# Fitting a nanobody to a peptidylprolyl isomerase

How does a binder cover oily side chains while satisfying the polar groups between them? Our site, on a peptidylprolyl isomerase from Campylobacterales, mixes phenylalanines and leucines with amides, acids and exposed backbone. Burying the former is generally favorable, but the latter need partners to replace the water they lose.

The target sequence: MTRIKKNTLVVLNIILKNDKGDIIVDKEELTYLHGGYNQIFPKLEQKLENKAIGDVFELILTPAEAFGEIDDSLIVKELLENLPKEISIGLELDGENGMIYIVENIEQEYAILNANHELAGITLLASGEILEVKHLSDKVVKELLKEEKH

The starting nanobody: DVQLVESGGGLVQPGGSLRLSCAASGRPVSTLTTGWFRQAPGKAREFVVAITWNGGTLDAVSLEGRFTISRDNAKNTVYLQINSLRPEDTAVYYCASFRFGLGRGPYREDDYDYWGQGTLVTVSS

Here is the predicted structure of the unmutated complex.
Amino acid sequence: MTRIKKNTLVVLNIILKNDKGDIIVDKEELTYLHGGYNQIFPKLEQKLENKAIGDVFELILTPAEAFGEIDDSLIVKELLENLPKEISIGLELDGENGMIYIVENIEQEYAILNANHELAGITLLASGEILEVKHLSDKVVKELLKEEKH
Amino acid sequence: DVQLVESGGGLVQPGGSLRLSCAASGRPVSTLTTGWFRQAPGKAREFVVAITWNGGTLDAVSLEGRFTISRDNAKNTVYLQINSLRPEDTAVYYCASFRFGLGRGPYREDDYDYWGQGTLVTVSS
Repeated sequence: MTRIKKNTLVVLNIILKNDKGDIIVDKEELTYLHGGYNQIFPKLEQKLENKAIGDVFELILTPAEAFGEIDDSLIVKELLENLPKEISIGLELDGENGMIYIVENIEQEYAILNANHELAGITLLASGEILEVKHLSDKVVKELLKEEKH
Repeated sequence: DVQLVESGGGLVQPGGSLRLSCAASGRPVSTLTTGWFRQAPGKAREFVVAITWNGGTLDAVSLEGRFTISRDNAKNTVYLQINSLRPEDTAVYYCASFRFGLGRGPYREDDYDYWGQGTLVTVSS
């Protein structure tokens, strides 16, 4: 039974949910090269070490282990008088610093604008199953990585 | 939309050092994987080094650690420090980035969505 180790080509399916149980990714098929090539979350890669075809996995990823912590400096409170008249939640606004902000909330006199990744600050519940496992030689891996540079 | 503008290229003597800058707009570099690629005259473009959204760094096996990437989130800028420059490092250097996605990796040129126009580094013979 081939087990997941460095330079293993892995196919899996994956479900990602937030901590409220909402589905973010619903049973998507994913192929990655195992071995520290940063093609999946590092904690997920560690979890998959030594697993084989048909094995299931389940883990929790903190924001730092997933799409990142919320950076409070990327959340801006702006007076409505300084914003376009036609403003709604979800609207993209170009800031003077060249950053794109999403209108997150609208209050009586101001709006909350956010430039963080839409999944920042979210704890992920990841689960799935290993579908395929194939060991590749160092030579094949080196060629594969070079060919992907084109 | 992300826009990337490289700067810092120029003529330099062998053994010298150079720092390239990649100024990003549109999205915070802290939400992006940003990589540097280079294309020497007559050659295919090749991966140099990358920094992931969570701060991990990856370099090309063949470059012997002479290339260091760093990121300044406050300035929304990624830097490439090139040390011990050699004539074979002469190339146009490109900054590129993509948002993290499962199955996408920093080594794969095709995974990068946003590209700068490049900055020329010439190492004199």

Every structure and every effect of a sequence change here is inferred from computer predictions, not measured. Numbering runs sequentially along each chain and follows no antibody scheme. All substitutions are in the binder, whose recognition loops are CDR1, CDR2 and CDR3.

## Step 1: tyrosine 107 to histidine

Problem: Tyr107 in CDR3 rests against the target's Tyr37 and Leu145. Say whether histidine here raises predicted binding.

Solution: It doesn't; it lowers it sharply, and no reliable bound arrangement emerges. The smaller, more polar ring probably covers these hydrophobic neighbors poorly. We keep the starting design.

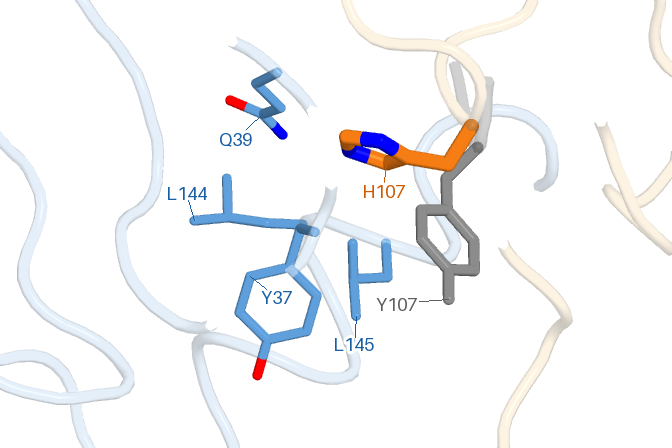
Tyrosine 107 to histidine, with the old side chain gray, the new one orange, and target Tyr37, Gln39, Leu144 and Leu145 blue. Throughout, dashed lines are the polar contacts of just the one model drawn; the text goes by what most predictions agree on, which may be fewer bonds.

## Step 2: glycine 105 to alanine

Problem: Gly105 in CDR3 only grazes the target's Asn38 and Gln39. Should alanine go into the affinity-maturation round?

Solution: Yes; it seems to boost predicted binding, and we carry it forward. Ala105 settles against the target's Gln39, which gains hydrogen bonds from binder Gly103 and Tyr107, although binder Leu58 leaves target Asn38. The methyl group may both fill a gap and steady the loop.

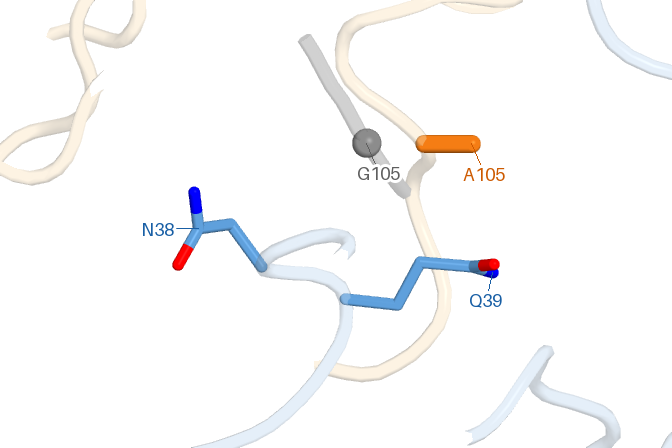
Glycine 105 to alanine, beside target Asn38 and Gln39.

## Step 3: alanine 105 to leucine, tyrosine 107 to arginine, aspartate 110 to glutamate

Problem: In CDR3, Ala105 and Tyr107 meet the target's Gln39, Tyr107 also reaches its Leu144 and Leu145, and Asp110 has no lasting partner. Up, down or flat: where does predicted binding go?

Solution: Far down, with no dependable complex. Arginine may bring unwelcome charge to the leucines, or Leu105 may crowd the loop; we cannot separate the effects.

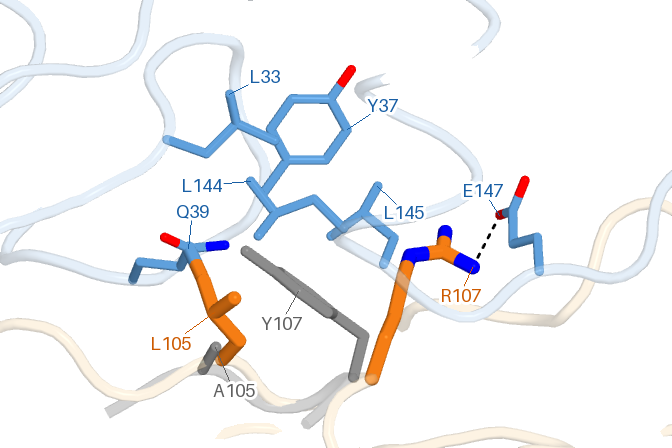
Tyrosine 107 to arginine and alanine 105 to leucine, near target Tyr37, Gln39 and Leu145.

## Step 4: leucine 58 to phenylalanine, tyrosine 107 to proline, aspartate 110 to serine

Problem: Leu58 in CDR2 touches the target's Tyr37, Tyr107 hydrogen-bonds to its Gln39, and Asp110 is unengaged. Would you expect these substitutions to loosen the hold?

Solution: Yes, the modelled hold loosens greatly, leaving the binder's placement uncertain. Proline is a plausible culprit, since it removes the aromatic ring and constrains the backbone.

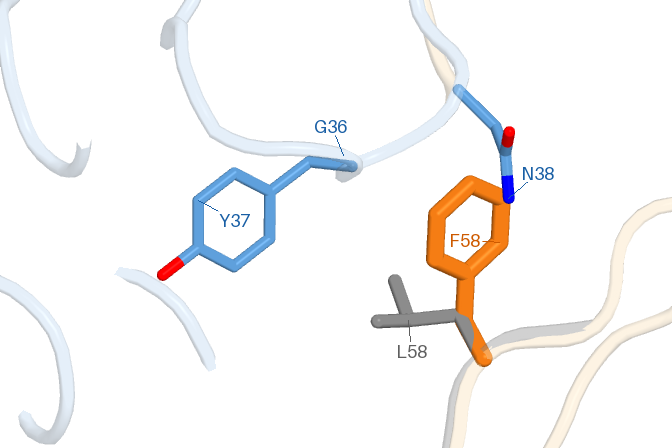
Leucine 58 to phenylalanine, overlaid on the earlier pose near target Tyr37 and Asn38.

## Step 5: glycine 103 to tyrosine

Problem: Gly103 in CDR3 hydrogen-bonds through its backbone to the target's Gln39. Determine whether predicted binding rises with tyrosine.

Solution: No, it falls steeply, and we keep glycine. There is no trustworthy structure to inspect, but the loop, with its present neighbors, may struggle to accommodate a large ring.

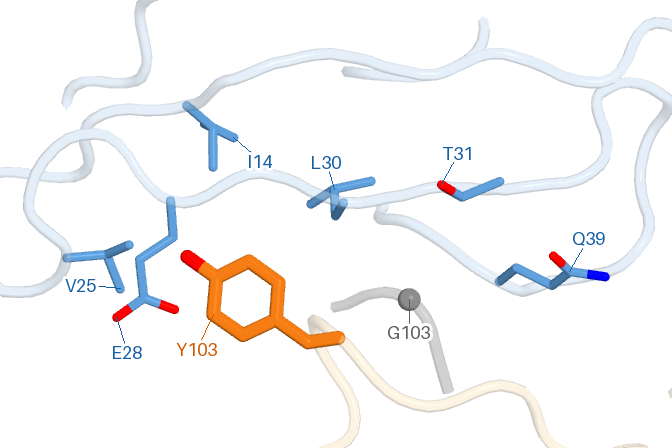
Glycine 103 to tyrosine, near target Leu30, Thr31 and Gln39.

## Step 6: proline 28 to glutamate, phenylalanine 100 to isoleucine, tyrosine 107 to tryptophan

Problem: Pro28 in CDR1 lies on the target's Leu74 and Met99. In CDR3, Phe100 meets target Phe67, and Tyr107 meets target Gln39, Leu144 and Leu145. Would these substitutions tighten or loosen the grip?

Solution: Loosen it severely, in a prediction that settles on no clear complex. Three hydrophobic contacts change together, so added charge, altered shape or extra bulk could each be responsible.

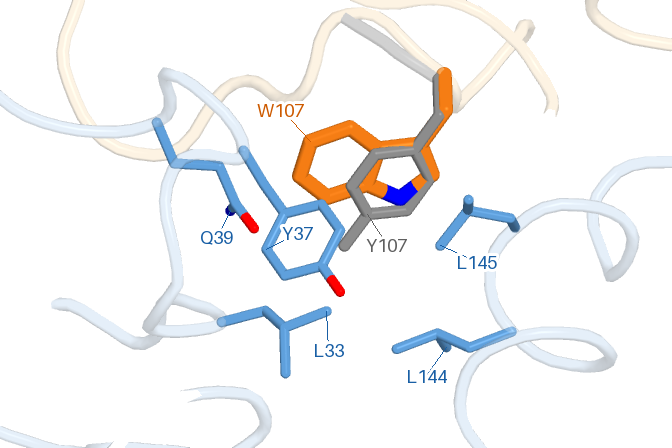
Tyrosine 107 to tryptophan, overlaid on the earlier pose near target Gln39, Leu144 and Leu145.

## Step 7: threonine 57 to glutamine, leucine 102 to glutamate, tyrosine 107 to phenylalanine

Problem: Thr57 in CDR2 brushes the target's Asn38. In CDR3, Leu102 nestles among target Leu30, Ile40 and Phe41, while Tyr107 bonds to target Gln39. Say whether this set raises predicted binding.

Solution: It doesn't; it lowers it greatly, leaving no convincing fit. Burying a carboxylate among oily groups is probably costly, and phenylalanine lacks tyrosine's hydrogen-bonding hydroxyl, though neither effect is isolated.

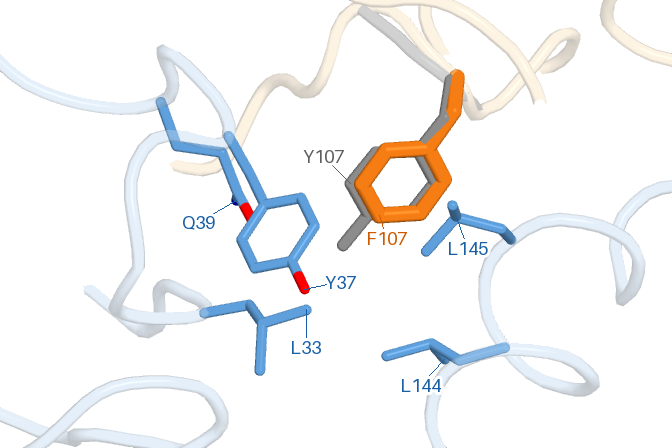
Tyrosine 107 to phenylalanine, overlaid on the earlier pose near target Tyr37, Gln39 and Leu145.

## Step 8: glycine 26 to phenylalanine, arginine 99 to lysine, glycine 103 to aspartate

Problem: Gly26 in CDR1 pairs with the backbone of target Gly98 and Ile100. In CDR3, Arg99 engages target His117 and Glu118, and Gly103 bonds to target Gln39. Should these substitutions enter affinity maturation?

Solution: No; they seem to undermine predicted binding badly. Phe26 keeps the backbone pairing and leans on target Ile100, but Lys99 and Asp103 hold no steady partners, and binder Leu102 trades target Ile40 for Val25. Disturbing CDR3 may outweigh the added CDR1 contact.

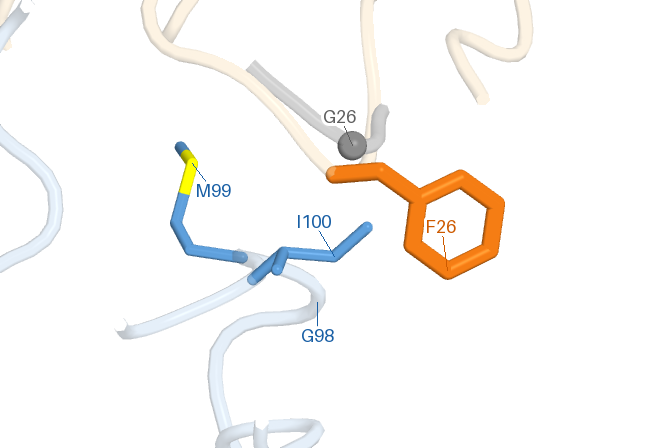
Glycine 26 to phenylalanine, beside target Gly98, Met99 and Ile100.

## Step 9: arginine 99 to proline, glycine 103 to asparagine, aspartate 110 to glutamate

Problem: Within CDR3, Arg99 pairs with the target's Glu118, Gly103 with its Gln39, and Asp110 with nothing consistently. Answer with up, down or flat: how does computed binding respond?

Solution: Down, by a lot. Pro99 and Glu110 make no stable contact, and Asn103 bonds to the backbone of target Thr31 instead of Gln39. Binder Leu102 gains target Val25 but loses Ile40 and Phe41, suggesting that the loop slips from its hydrophobic seat.

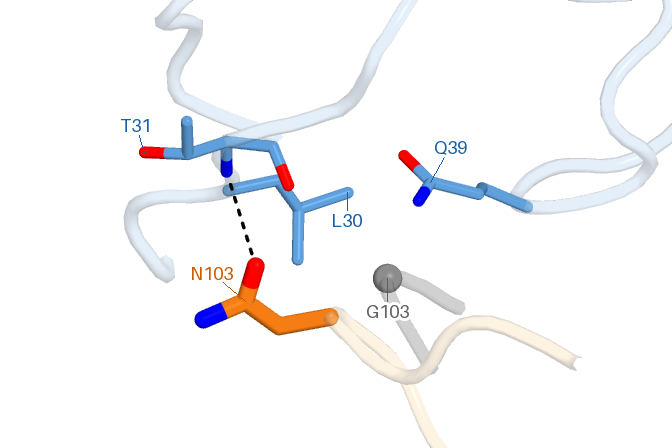
Glycine 103 to asparagine, beside target Leu30, Thr31 and Gln39.

## Step 10: leucine 102 to histidine

Problem: Leu102 in CDR3 sits among the target's Leu30, Ile40 and Phe41. Would you expect histidine to loosen the hold?

Solution: Yes, the predicted hold loosens drastically, with no credible docking. These oily side chains probably offer histidine's nitrogens little in exchange for lost water.

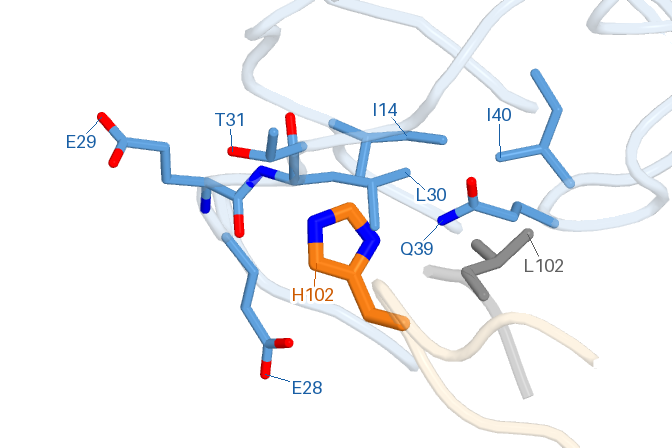
Leucine 102 to histidine, overlaid on the earlier pose near target Ile14, Leu30 and Ile40.

## Step 11: tryptophan 53 to glutamate

Problem: Trp53 in CDR2 covers the target's Phe41 and Ala66. Determine whether predicted binding rises with glutamate.

Solution: No, it stays about flat, and tryptophan remains. Glu53 finds no steady partner, but binder Pro28 picks up target Ala115, and binder Phe100 picks up target Ile40. Those gains may compensate, or the big ring may contribute less than its size suggests.

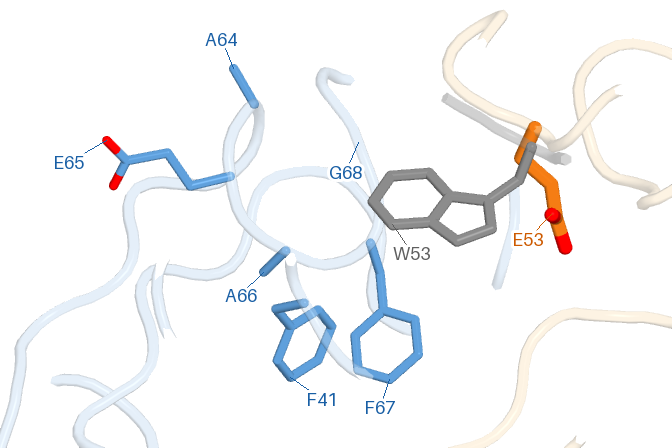
Tryptophan 53 to glutamate, near target Phe41, Ala66 and Phe67.

## Step 12: asparagine 54 to arginine

Problem: Asn54 in CDR2 scarcely reaches the target's Pro42. Would arginine tighten or loosen the grip?

Solution: Loosen it, and greatly, in a prediction that no longer places the binder reliably. So slight an original contact does not explain the loss.

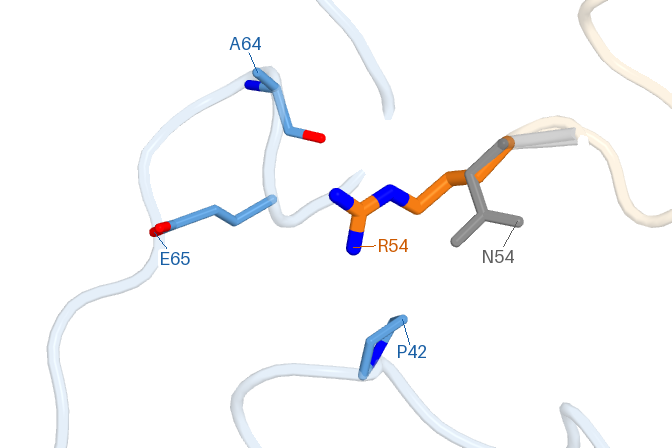
Asparagine 54 to arginine, overlaid on the earlier pose near target Pro42, Ala64 and Glu65.

## Step 13: arginine 99 to histidine

Problem: Arg99 in CDR3 hydrogen-bonds to the target's His117 and forms a salt bridge with its Glu118. Say whether histidine raises predicted binding.

Solution: It doesn't; predicted binding is roughly flat, so arginine stays. His99 loses both interactions, while binder Arg27 gains a salt bridge to target Glu92. One bridge may replace the other, or the original may be worth little in competition with water.

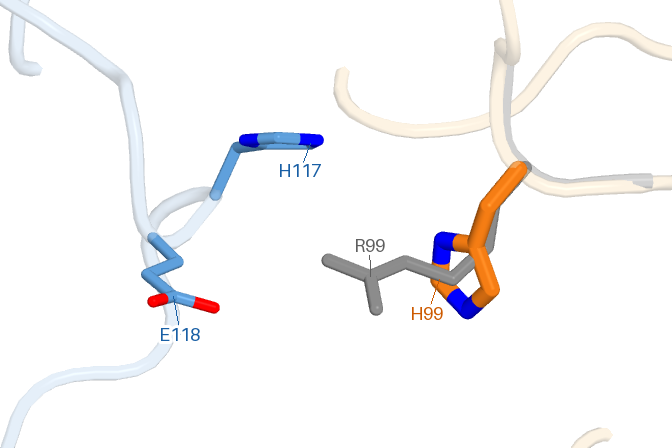
Arginine 99 to histidine, beside target His117 and Glu118.

## Step 14: tryptophan 53 to phenylalanine, proline 106 to asparagine, aspartate 110 to arginine

Problem: Trp53 in CDR2 contacts the target's Phe41 and Ala66. In CDR3, Pro106 rests on target Asn38, and Asp110 has no regular partner. Should this trio go into affinity maturation?

Solution: No; it seems to weaken predicted binding severely, and the complex is poorly defined. Since position 53 tolerates glutamate, suspicion falls more on losing proline's rigidity or reversing the charge at 110.

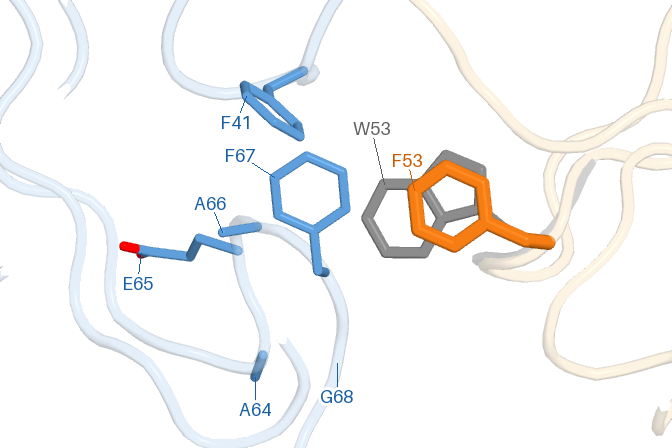
Tryptophan 53 to phenylalanine, overlaid on the earlier pose near target Phe41 and Ala66.

## Step 15: leucine 102 to phenylalanine

Problem: Return to Leu102 in CDR3, against the target's Leu30, Ile40 and Phe41. Up, down or flat: what does phenylalanine do to predicted binding?

Solution: Far down, without a secure bound arrangement. Taken with histidine, this suggests that shape matters as well as oiliness: a flat ring may not fit where branched leucine does.

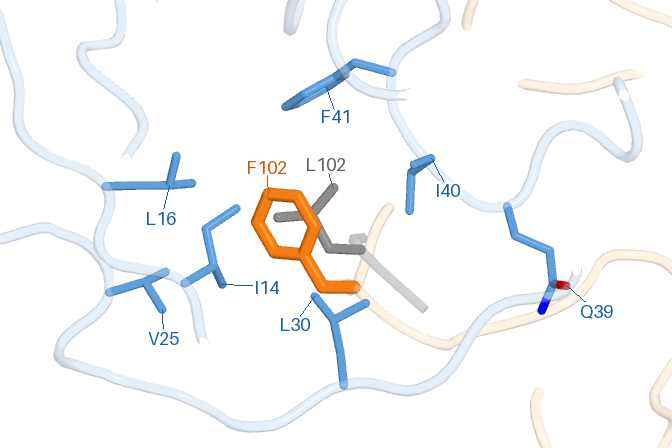
Leucine 102 to phenylalanine, among target Leu30, Ile40 and Phe41.

## Step 16: leucine 58 to valine, proline 106 to tyrosine, arginine 108 to histidine

Problem: Leu58 in CDR2 meets the target's Tyr37. In CDR3, Pro106 meets target Asn38, and Arg108 skims target Gln39. Would you expect a looser hold?

Solution: Yes, the modelled hold is much looser, and its geometry unresolved. Both variants replacing Pro106 fare badly, hinting that it shapes the loop, but neither changes it alone.

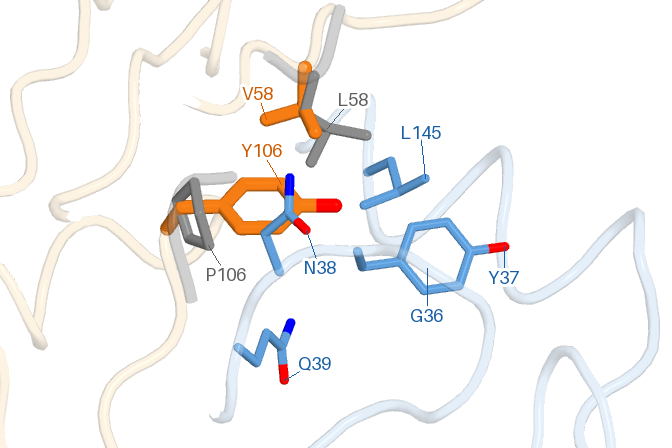
Proline 106 to tyrosine and leucine 58 to valine, near target Tyr37, Asn38 and Gln39.

## Step 17: arginine 27 to tyrosine

Problem: The best design so far still differs from the start only by Ala105. Its Arg27, in CDR1, makes glancing contact with the target's Met99. Determine whether predicted binding rises with tyrosine.

Solution: Yes, it rises, and we keep Tyr27. The ring lies against target Ile100, and binder Asp1 gains a backbone hydrogen bond to target Asp94. An aromatic face probably suits this hydrophobic stretch of strand better than a charge does.

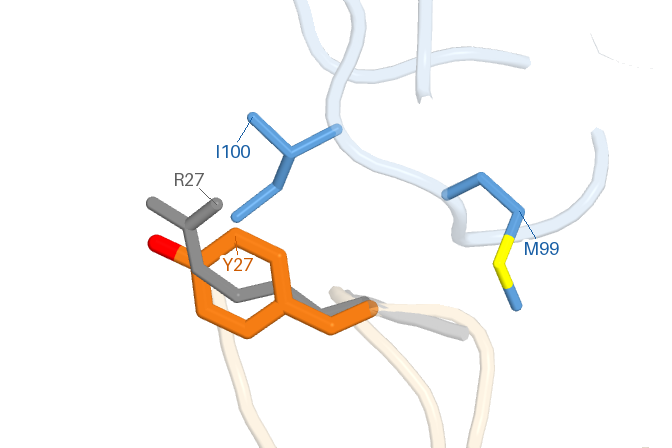
Arginine 27 to tyrosine, beside target Met99 and Ile100.

## Step 18: threonine 52 to serine, phenylalanine 100 to valine, glycine 103 to tyrosine

Problem: Thr52 in CDR2 now contacts the target's Asn38. In CDR3, Phe100 contacts target Phe41 and Phe67, and Gly103 bonds to target Gln39. Would these substitutions tighten or loosen the grip?

Solution: Tighten it, by prediction, and we keep all three. Ser52 eases away from target Asn38, Val100 meets target Phe67 and His117, and Tyr103 covers target Leu30 while keeping a backbone hydrogen bond to Gln39. Binder Ala44 loses target Glu148, and binder Leu102 loses target Ile40.

The same tyrosine does great harm in step 5, so context matters. Smaller residues at 52 and 100 may let the loop resettle, but Tyr27 is also present now, and no single substitution can take the credit.

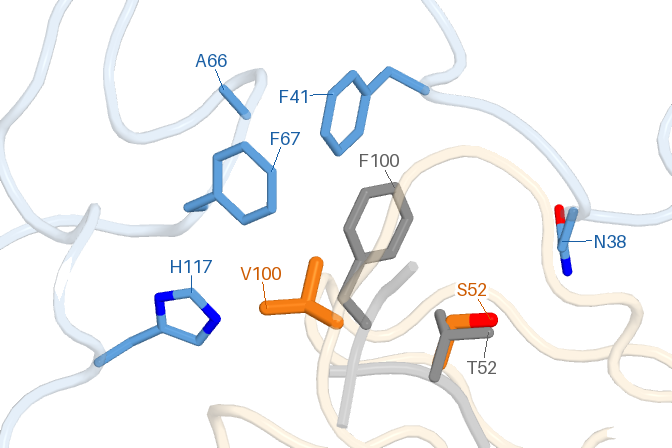
Phenylalanine 100 to valine and threonine 52 to serine, near target Asn38, Phe41, Phe67 and His117.

## What this target wants from a binder

The overall best design carries Tyr27, Ser52, Val100, Tyr103 and Ala105. It is predicted to bind far better than the start, with a confidently modelled interface.

Its sequence: DVQLVESGGGLVQPGGSLRLSCAASGYPVSTLTTGWFRQAPGKAREFVVAISWNGGTLDAVSLEGRFTISRDNAKNTVYLQINSLRPEDTAVYYCASFRVGLYRAPYREDDYDYWGQGTLVTVSS

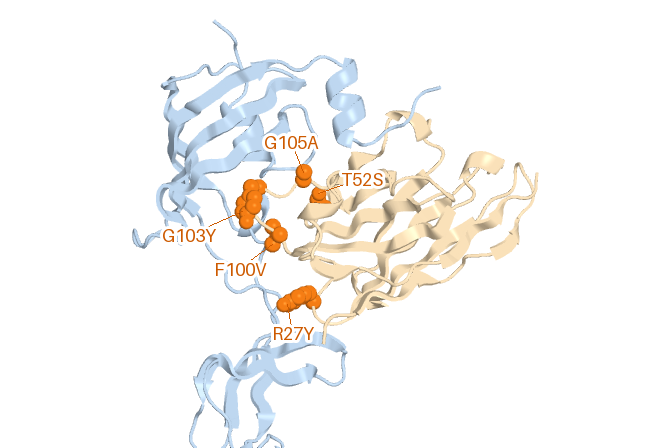
The whole final complex, with the target pale blue, the binder pale orange, and side chains that differ from the start as orange spheres.

The predictions favor an interface built around CDR3. They want leucine at 102, finally surrounded by the target's Ile14, Leu16, Val25, Leu30 and Phe41. They want tyrosine at 107, covering target Tyr37, Leu144 and Leu145 while hydrogen-bonding to Gln39. Between these, they favor a small alanine at 105 and possibly proline at 106. Tyrosine at 103 is favored only in the company of other substitutions.

In CDR1, the favored design pairs Gly26 with the target's strand backbone and sets an aromatic residue at 27 against target Ile100. The binder's Trp53 and Arg99 look important, yet each can be replaced alone at little predicted cost.

The predictions argue against histidine or phenylalanine at 102, histidine at 107 and arginine at 54. Less directly, they also discourage placing charge against the hydrophobic patches.